Editing a minibinder against lumazine synthase

The target is 6,7-dimethyl-8-ribityllumazine synthase, an enzyme of riboflavin biosynthesis, from unclassified Candidatus Peregrinibacteria.

Target sequence: MRIALIVSKFNPEITQRLLNGAYKGLQQHGLSESDYDTFIVPGAFDIPAVAQKLSQSKKYAGLITLGAVIRGETDHYRTVCDGVTYGIQKVSIENVTPILFGVLMCDTMDQARARSEDDESNKGFECAQGLFELLPYFNS

Starting design: QNEEEEREYDYEFYESIAEHAWRKIKRLKAKGYDSPEFKELYDLFKEFREALENRDLEDENFFIEADELLFKLVQLANEVSR

Predicted complex (target, then binder):
């Protein structure tokens, strides 16, 4: 079984913590580094297209998407958040692929830091846990 | 200042990817991987690690080189583990 992680490089302080949390969660479920692939994208808005390509490849049992969008970093915060959310959900539904949504959408950097701590509240870790809860619905 | 913090966070991101790439390389080696692609991955990792060790966080060329190596490293690691 292979898992793909798509991580946005924008806000790298946050996203590297989310990525480490996701790795920890996958490892707790018995996966090793050879069982998952990591894909790096410039920003959260770039995630849906890569997720579509990876879902269509049929190589992956599920995807984890990781990013951080902070209000005030862009003049169109709401539009970016809506586009990312819609795009990821559209890919998941159309390809019947579980895609875990680890894109933080926060008013402040401190809120993003609080969701990327090195503990079980880390959103990336939660995504890994959620993935394994979803997988039985997609396996025969 | 803020620019120094951003450069340090970029560097820390590179280090995190390098650490995970190294763990993947060790896992593949333990499984007996010895393909030309694996040897290329190992050589690319060594190039990336050397760039990080010789880092100049005030030199924009370091970040350009590091980004290029990062992309190549991740892509090849995904291909070898297939």
């Amino acid at each position: 079984m292979r898992i793909a992680l798509i991580v946005s490089k924008f806000n790298p302080e946050i996203t590297q913590r989310l990525l480490n949390g996701a790795y920890k969660g996958l490892q707790q479920h018995g996966l090793s580094e050879s069982d998952y692939d990591t894909f790096i994208v410039p920003g959260a808005f770039d995630i849906p297209a890569v997720a579509q390509k990876l879902s269509q490849s049929k190589k992956y049992a599920g995807l984890i998407t990781l990013g951080a969008v902070i209000r005030g970093e862009t003049d169109h915060y709401r539009t970016v958040c809506d586009g990312v959310t819609y795009g990821i959900q559209k890919v998941s539904i159309e390809n019947v692929t579980p895609i875990l949504f680890g894109v933080l959408m926060c008013d402040t950097m401190d809120q993003a830091r609080a969701r990327s701590e090195d503990d079980e509240s880390n959103k990336g870790f939660e995504c890994a846990q959620g993935l394994f809860e979803l997988l039985p619905y997609f396996n025969s | 200042q803020n620019e120094e913090e951003e450069r340090e966070y970029d560097y820390e991101f590179y280090e995190s990817i390098a650490e995970h790439a190294w763990r993947k390389i060790k896992r593949l080696k333990a499984k007996g991987y010895d393909s030309p692609e694996f040897k290329e991955l190992y050589d690319l990792f060594k190039e990336f690690r050397e760039a990080l060790e010789n880092r100049d966080l005030e030199d924009e060329n370091f970040f350009i080189e590091a980004d290029e190596l990062l992309f190549k490293l991740v892509q090849l690691a995904n291909e070898v583990s297939r």

This 82-residue binder rests its first and third helices on the target. Its F13, I17, L70 and V74 gather around target I40, while its D67 and K24 form salt bridges with target K9 and D37. All structures and binding effects here come from computation, and none has been checked by experiment.

1. Problem: What does H to N at position 20 do? In the binder's first helix, H20 hydrogen-bonds to target N20 and lies against target Y23. Solution: Predicted affinity is far lower. The asparagine keeps the Y23 contact but loses the hydrogen bond, which may matter in this setting, although binder S16 gains one to target Q16.

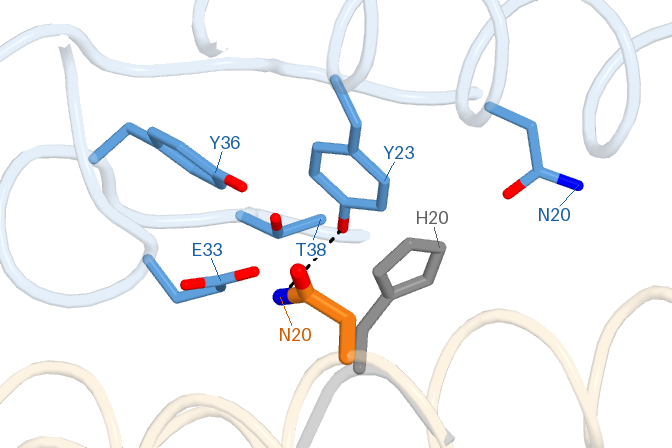
H to N at position 20 near target N20 and Y23, with the old side chain gray, the new one orange and target residues blue. In every panel, a dashed line is a polar contact in that particular model; the text goes by what most predictions agree on, which may be fewer bonds.

2. Problem: How does N to T at position 78 fare? N78, in the third helix, touches target D37 and hydrogen-bonds to the backbone of target T38. Solution: The mutant falls far behind in the prediction, with no reliable placement. Threonine is shorter and probably cannot reach that strand's backbone.

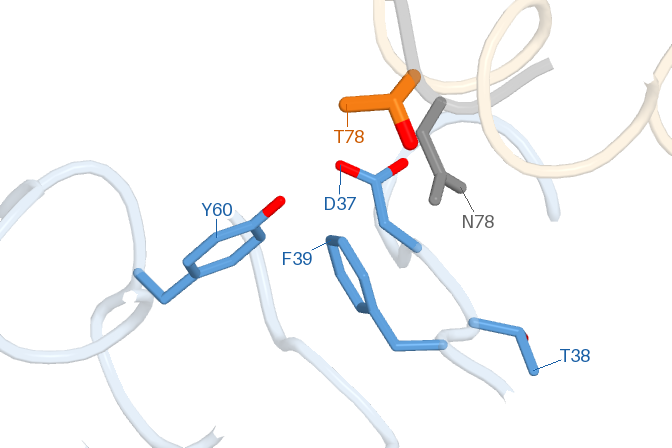
N to T at position 78, overlaid on the earlier pose beside target D37 and T38.

3. Problem: What about F to H at position 13 with H to K at position 20? F13 nestles among target K9, P12, Q16 and I40, and H20 meets target N20 and Y23. Solution: This is a much poorer predicted binder, and its position is uncertain. A polar ring may suit the F13 site badly, but either edit could be responsible.

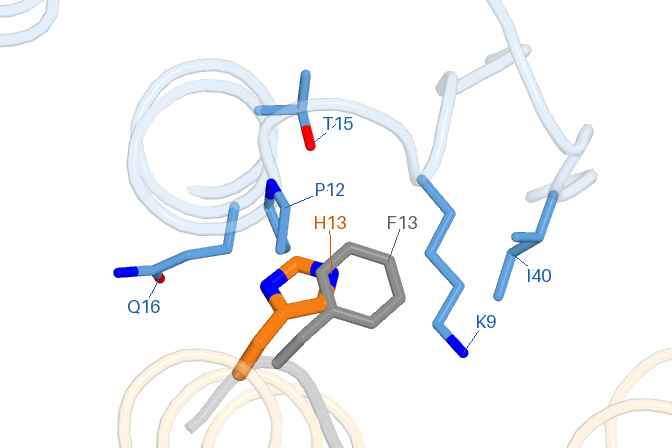
F to H at position 13, overlaid on the earlier pose among target K9, P12, Q16 and I40.

4. Problem: What follows from F to R at position 13 and I to V at position 17? Both original residues lean on target I40. Solution: The mutant is predicted to bind far more weakly, without a dependable pose. Placing a positive charge near target K9 and trimming the hydrophobic cover of I40 could each contribute.

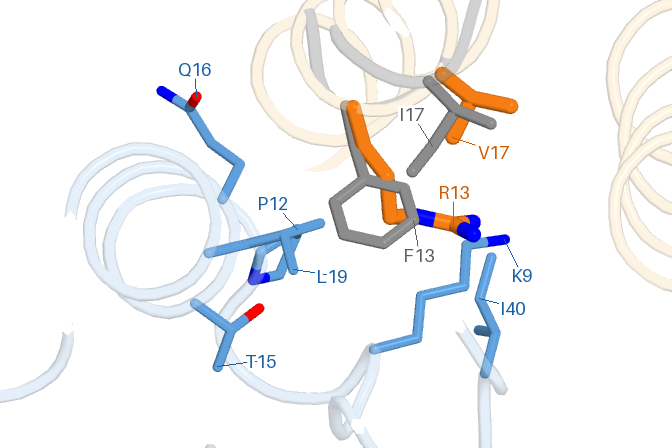
F to R at position 13 and I to V at position 17, overlaid on the earlier pose near target K9 and I40.

5. Problem: How do S to E at position 16, R to Y at position 27 and S to H at position 81 combine? S16 hydrogen-bonds to target N20, R27 touches target S32, and S81 hydrogen-bonds to target R2 and D37. Solution: They are predicted to destabilize the complex greatly, and no clear pose emerges. Larger residues may crowd the serine sites, though the edits cannot be separated.

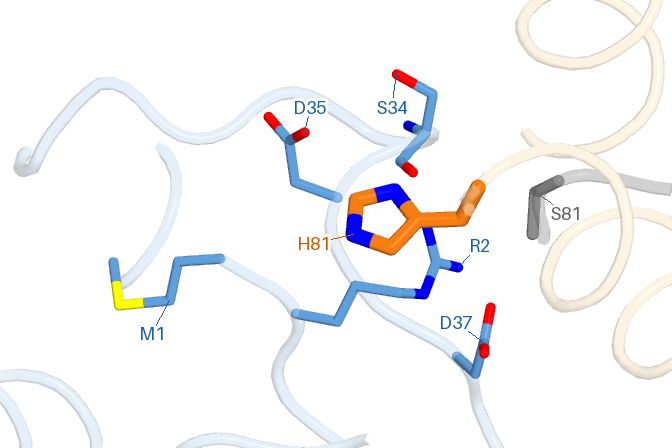
S to H at position 81, overlaid on the earlier pose near target R2 and D37.

6. Problem: What happens with Y to G at position 9? Y9, early in the first helix, rests on target E13. Solution: The mutant comes out ahead in the prediction and becomes the best design so far. Glycine only grazes target P12 and E13, but binder D10 gains a salt bridge to target K9, and binder E12 and S16 now engage target Q16. Removing the ring may let the helix settle more favorably.

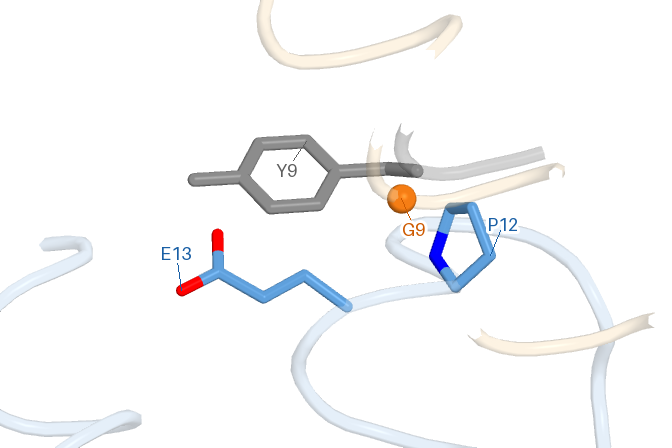
Y to G at position 9, beside target P12 and E13.

7. Problem: What comes of D to N at position 10, R to Y at position 23 and K to R at position 31? The original residues respectively pair with target K9, touch target E33 and hydrogen-bond to target S34. Solution: Predicted affinity is lower. The last two contacts survive, but the K9 salt bridge becomes a neutral hydrogen bond. That lost charge pairing is a plausible cause, though it is not isolated.

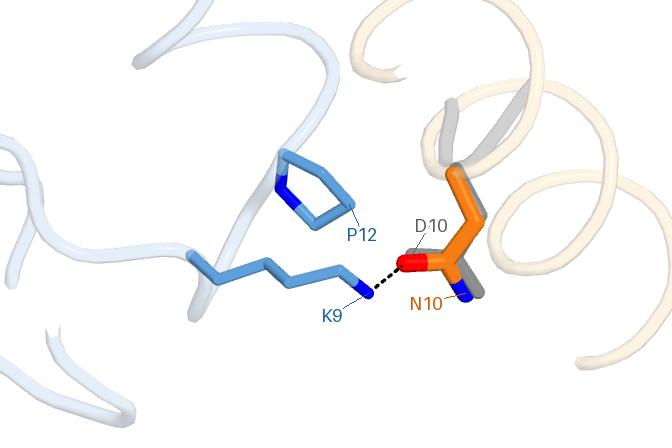
D to N at position 10, beside target K9 and P12.

8. Problem: What does F to L at position 13 do alone? F13 now contacts target V7 as well as K9, P12, Q16 and I40. Solution: The mutant is a far poorer predicted binder and cannot be placed with confidence. Leucine is hydrophobic too, so the site probably needs the size and flat shape of the phenyl ring.

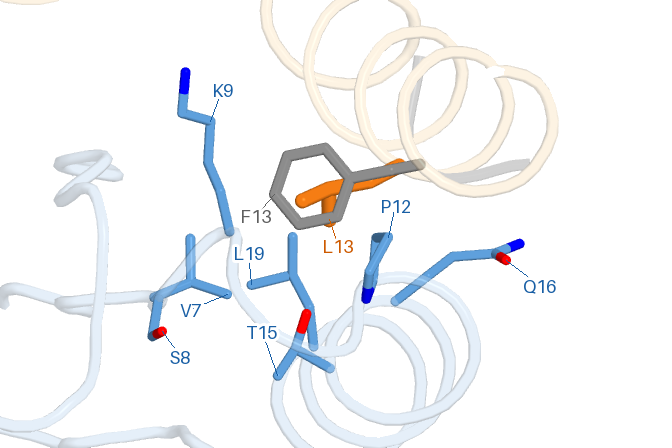
F to L at position 13, among target V7, K9, P12 and Q16.

9. Problem: What about E to F at position 12, L to F at position 28 and N to F at position 78? E12 lies on target Q16, L28 brushes target S34, and N78 bonds to the backbone of target T38. Solution: The mutant lands far behind in the prediction, with its pose unresolved. Phenylalanine cannot replace N78's side-chain hydrogen bond, though the other rings may also interfere.

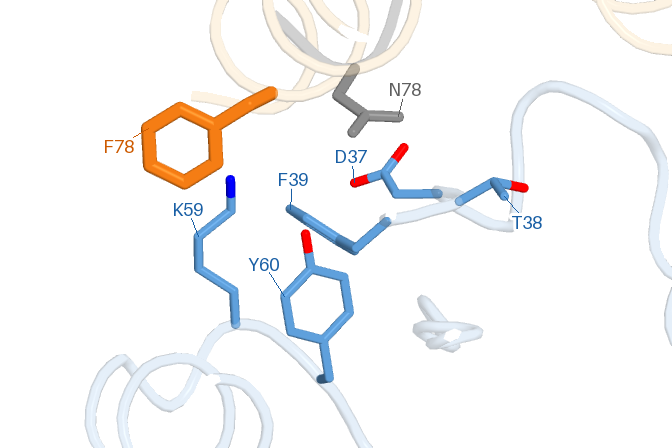
N to F at position 78, overlaid on the earlier pose near target D37 and T38.

10. Problem: How does D to E at position 10 fare? D10 forms a salt bridge with target K9. Solution: The mutant is predicted to bind more tightly, and the edit is kept alongside G9. Glutamate preserves the bridge and also packs against the lysine, probably thanks to its extra methylene.

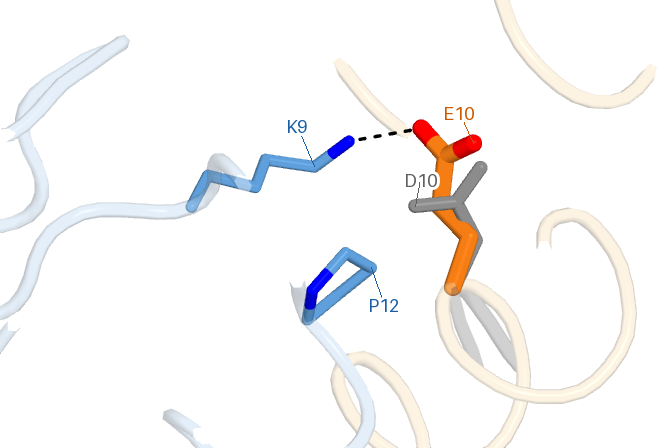
D to E at position 10, beside target K9 and P12.

11. Problem: What results from G to V at position 9, H to I at position 20 and R to K at position 27? G9 skims target P12 and E13, H20 meets target N20 and Y23, and R27 touches target S32 and pairs with target E33. Solution: Predicted affinity is much lower, with no trustworthy pose. Renewed bulk at position 9, lost polarity at 20 and shorter reach at 27 are all possible causes.

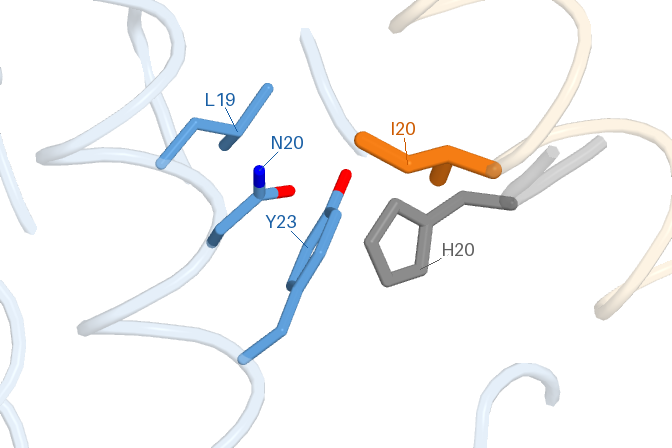
H to I at position 20, near target L19, N20 and Y23.

12. Problem: What does H to N at position 20 do with G9 and E10 in place? H20 still bonds to target N20 and rests on target Y23. Solution: Predicted affinity is about the same, and the edit is not kept. This time the asparagine finds a hydrogen bond to target Y36 while retaining Y23. That replacement bond may explain the contrast with the first mutant.

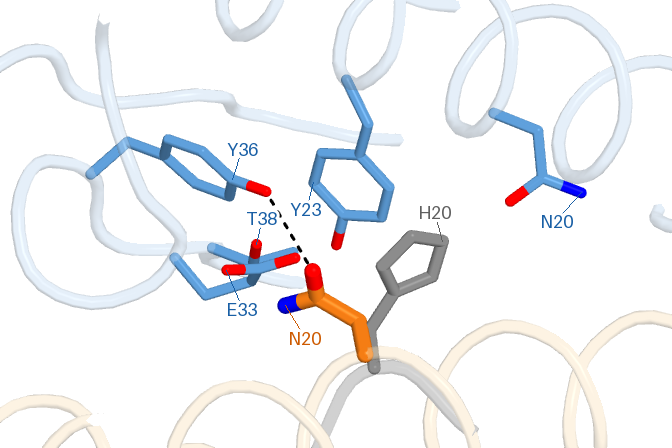
H to N at position 20, near target N20, Y23 and Y36.

13. Problem: What about K to Q at position 31, Q to N at position 75 and R to N at position 82? K31 hydrogen-bonds to target S34, Q75 has no lasting target contact, and the terminal R82 grazes target R2 and K59. Solution: The mutant is level in the prediction and is set aside. Q31 loses the S34 bond and N75 stays unengaged, while N82 hydrogen-bonds to target R2 and K59 and binder Y14 to target K9. Gains and losses may cancel.

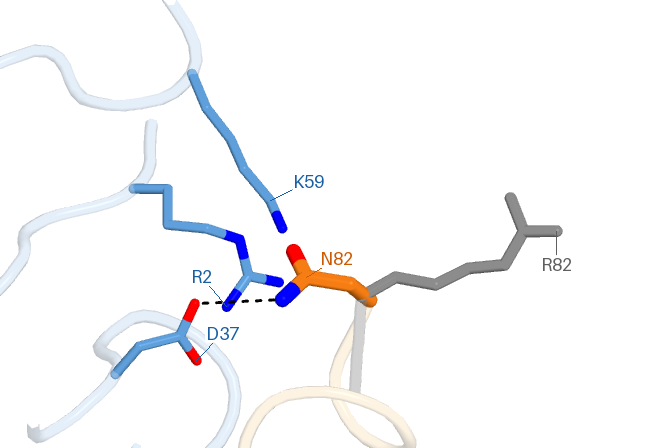
R to N at position 82, near target R2 and K59.

14. Problem: How do E to L at position 12, H to N at position 20 and R to N at position 82 combine? E12 touches target Q16, H20 meets target N20 and Y23, and R82 sits near target R2 and K59. Solution: This is a better predicted binder, and all three edits carry forward. L12 packs on target Q16, binder N20 bonds to target Y36, and N82 bonds to target R2 and K59. Hydrophobic packing and less charge repulsion may both help, but no edit earns sole credit.

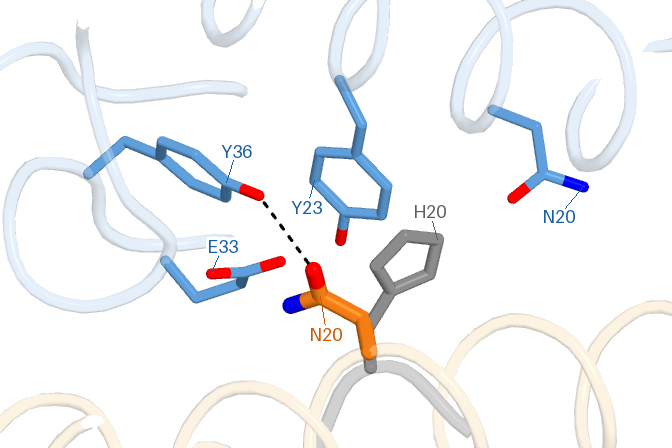
H to N at position 20, beside target N20, Y23, E33 and Y36.

15. Problem: What does S to A at position 81 change? S81 hydrogen-bonds to target R2 and D37. Solution: Predicted binding is essentially unchanged, and serine stays. Alanine makes only glancing contact with target R2, which binder K24 now approaches. The lost bonds apparently add little, perhaps because water competes for them near the chain's end.

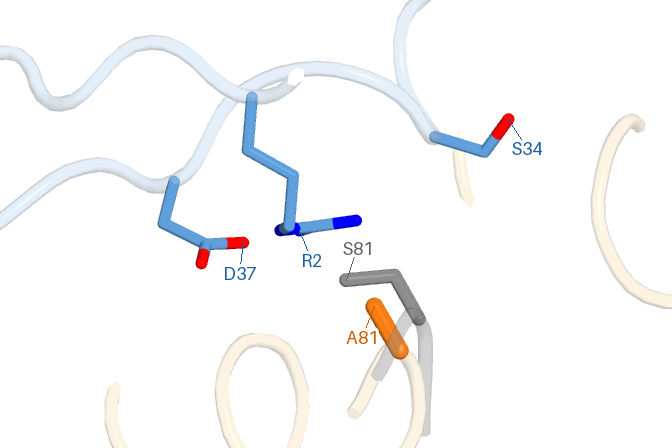
S to A at position 81, near target R2 and D37.

16. Problem: What follows from K to G at position 24? K24 lies along target E33 and forms a salt bridge with target D37. Solution: The edit is predicted to destabilize the complex severely, leaving no credible pose. Glycine offers neither charge nor packing to this acidic patch, and it may also loosen the helix.

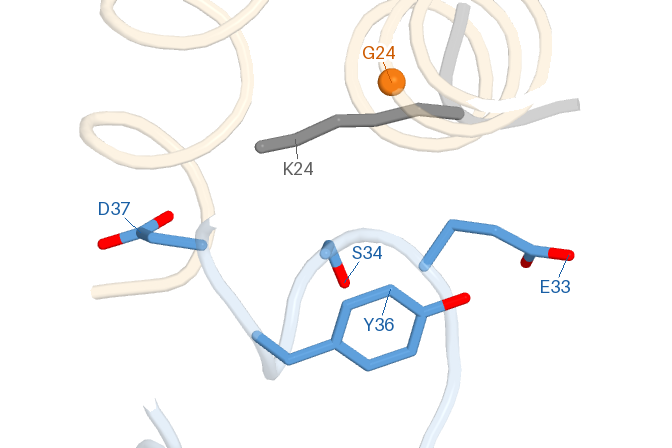
K to G at position 24, overlaid on the earlier pose near target E33 and D37.

17. Problem: What about L to R at position 12, R to A at position 27 and N to D at position 78? L12 touches target Q16, R27 engages target S32 and E33, and N78 holds target D37 and T38. Solution: The mutant is predicted to bind much more weakly. R12 still meets target Q16, but A27 loses contact and D78 pairs with target K59 instead. The binder shifts, gaining contacts with target L19 and F39 while its E10 leaves target K9 and its F71 leaves target I40. Repulsion between D78 and target D37 may contribute.

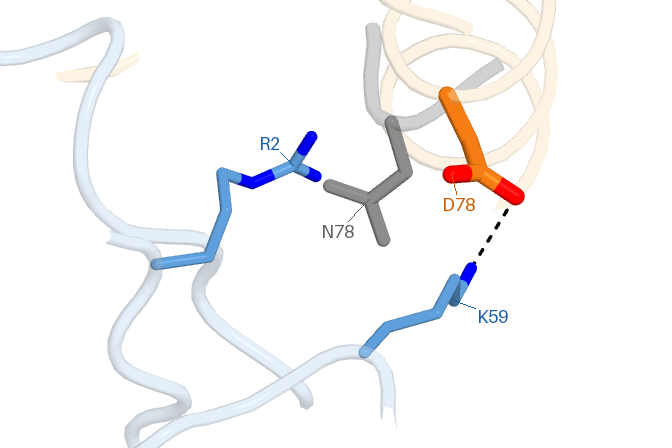
N to D at position 78 near target R2 and K59, with the old binder overlaid on the new pose.

18. Problem: How do E to Y at position 6 and K to R at position 24 fare? E6 just brushes target P12, while K24 touches target E33 and pairs with target D37. Solution: The mutant comes out ahead in the prediction, and both edits are kept. Y6 packs on target F10 and P12. R24 retains the salt bridge, touches target S34 and hydrogen-bonds to the backbones of target E33 and Y36, despite sitting near the positive target R2. Either edit could supply the gain.

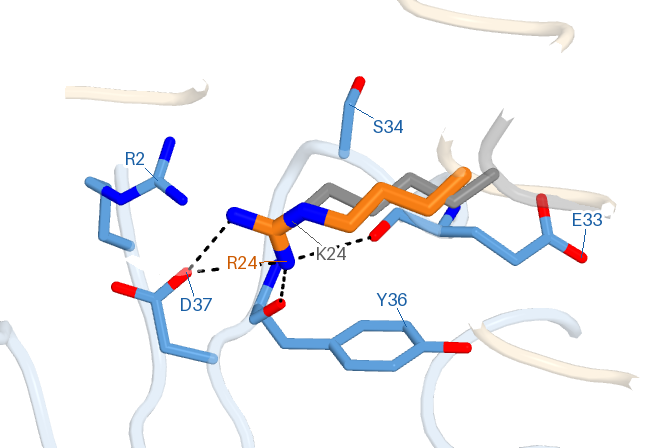
K to R at position 24, among target R2, E33, S34, Y36 and D37.

That last mutant is the best overall, with a confidently modelled interface and far higher predicted affinity than the start. It carries Y6, G9, E10, L12, N20, R24 and N82.

Final design: QNEEEYREGEYLFYESIAENAWRRIKRLKAKGYDSPEFKELYDLFKEFREALENRDLEDENFFIEADELLFKLVQLANEVSN

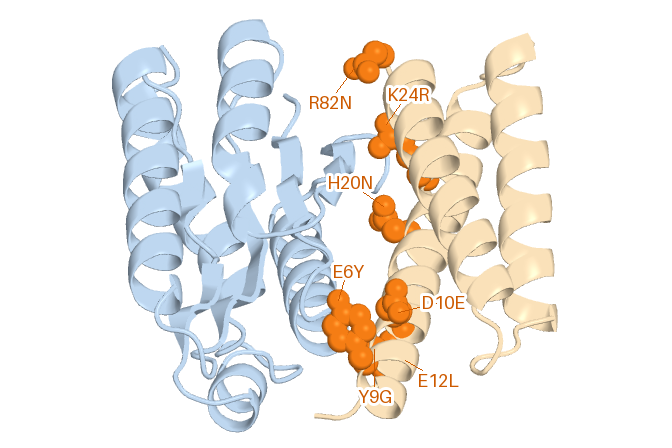
The final complex, with the target pale blue, the binder pale orange and side chains that differ from the start as orange spheres.

The predictions favor a hydrophobic center built on binder F13, with I17, L70, F71 and V74 joining it around target I40. They favor acidic residues facing target K9, especially glutamate at position 10, and a long positive side chain at position 24 for target E33 and D37. Position 78 does best with asparagine, which bonds to the target's strand backbone.

Toward the edges, glycine is preferred to tyrosine at position 9, and position 20 appears to need a polar residue that finds a hydrogen-bond partner. Y6, L12 and N82 suit the models, though each arrived with other edits, and position 81 tolerates alanine. The predictions argue most clearly against replacing F13, even with leucine, shortening N78 or stripping the side chain from position 24.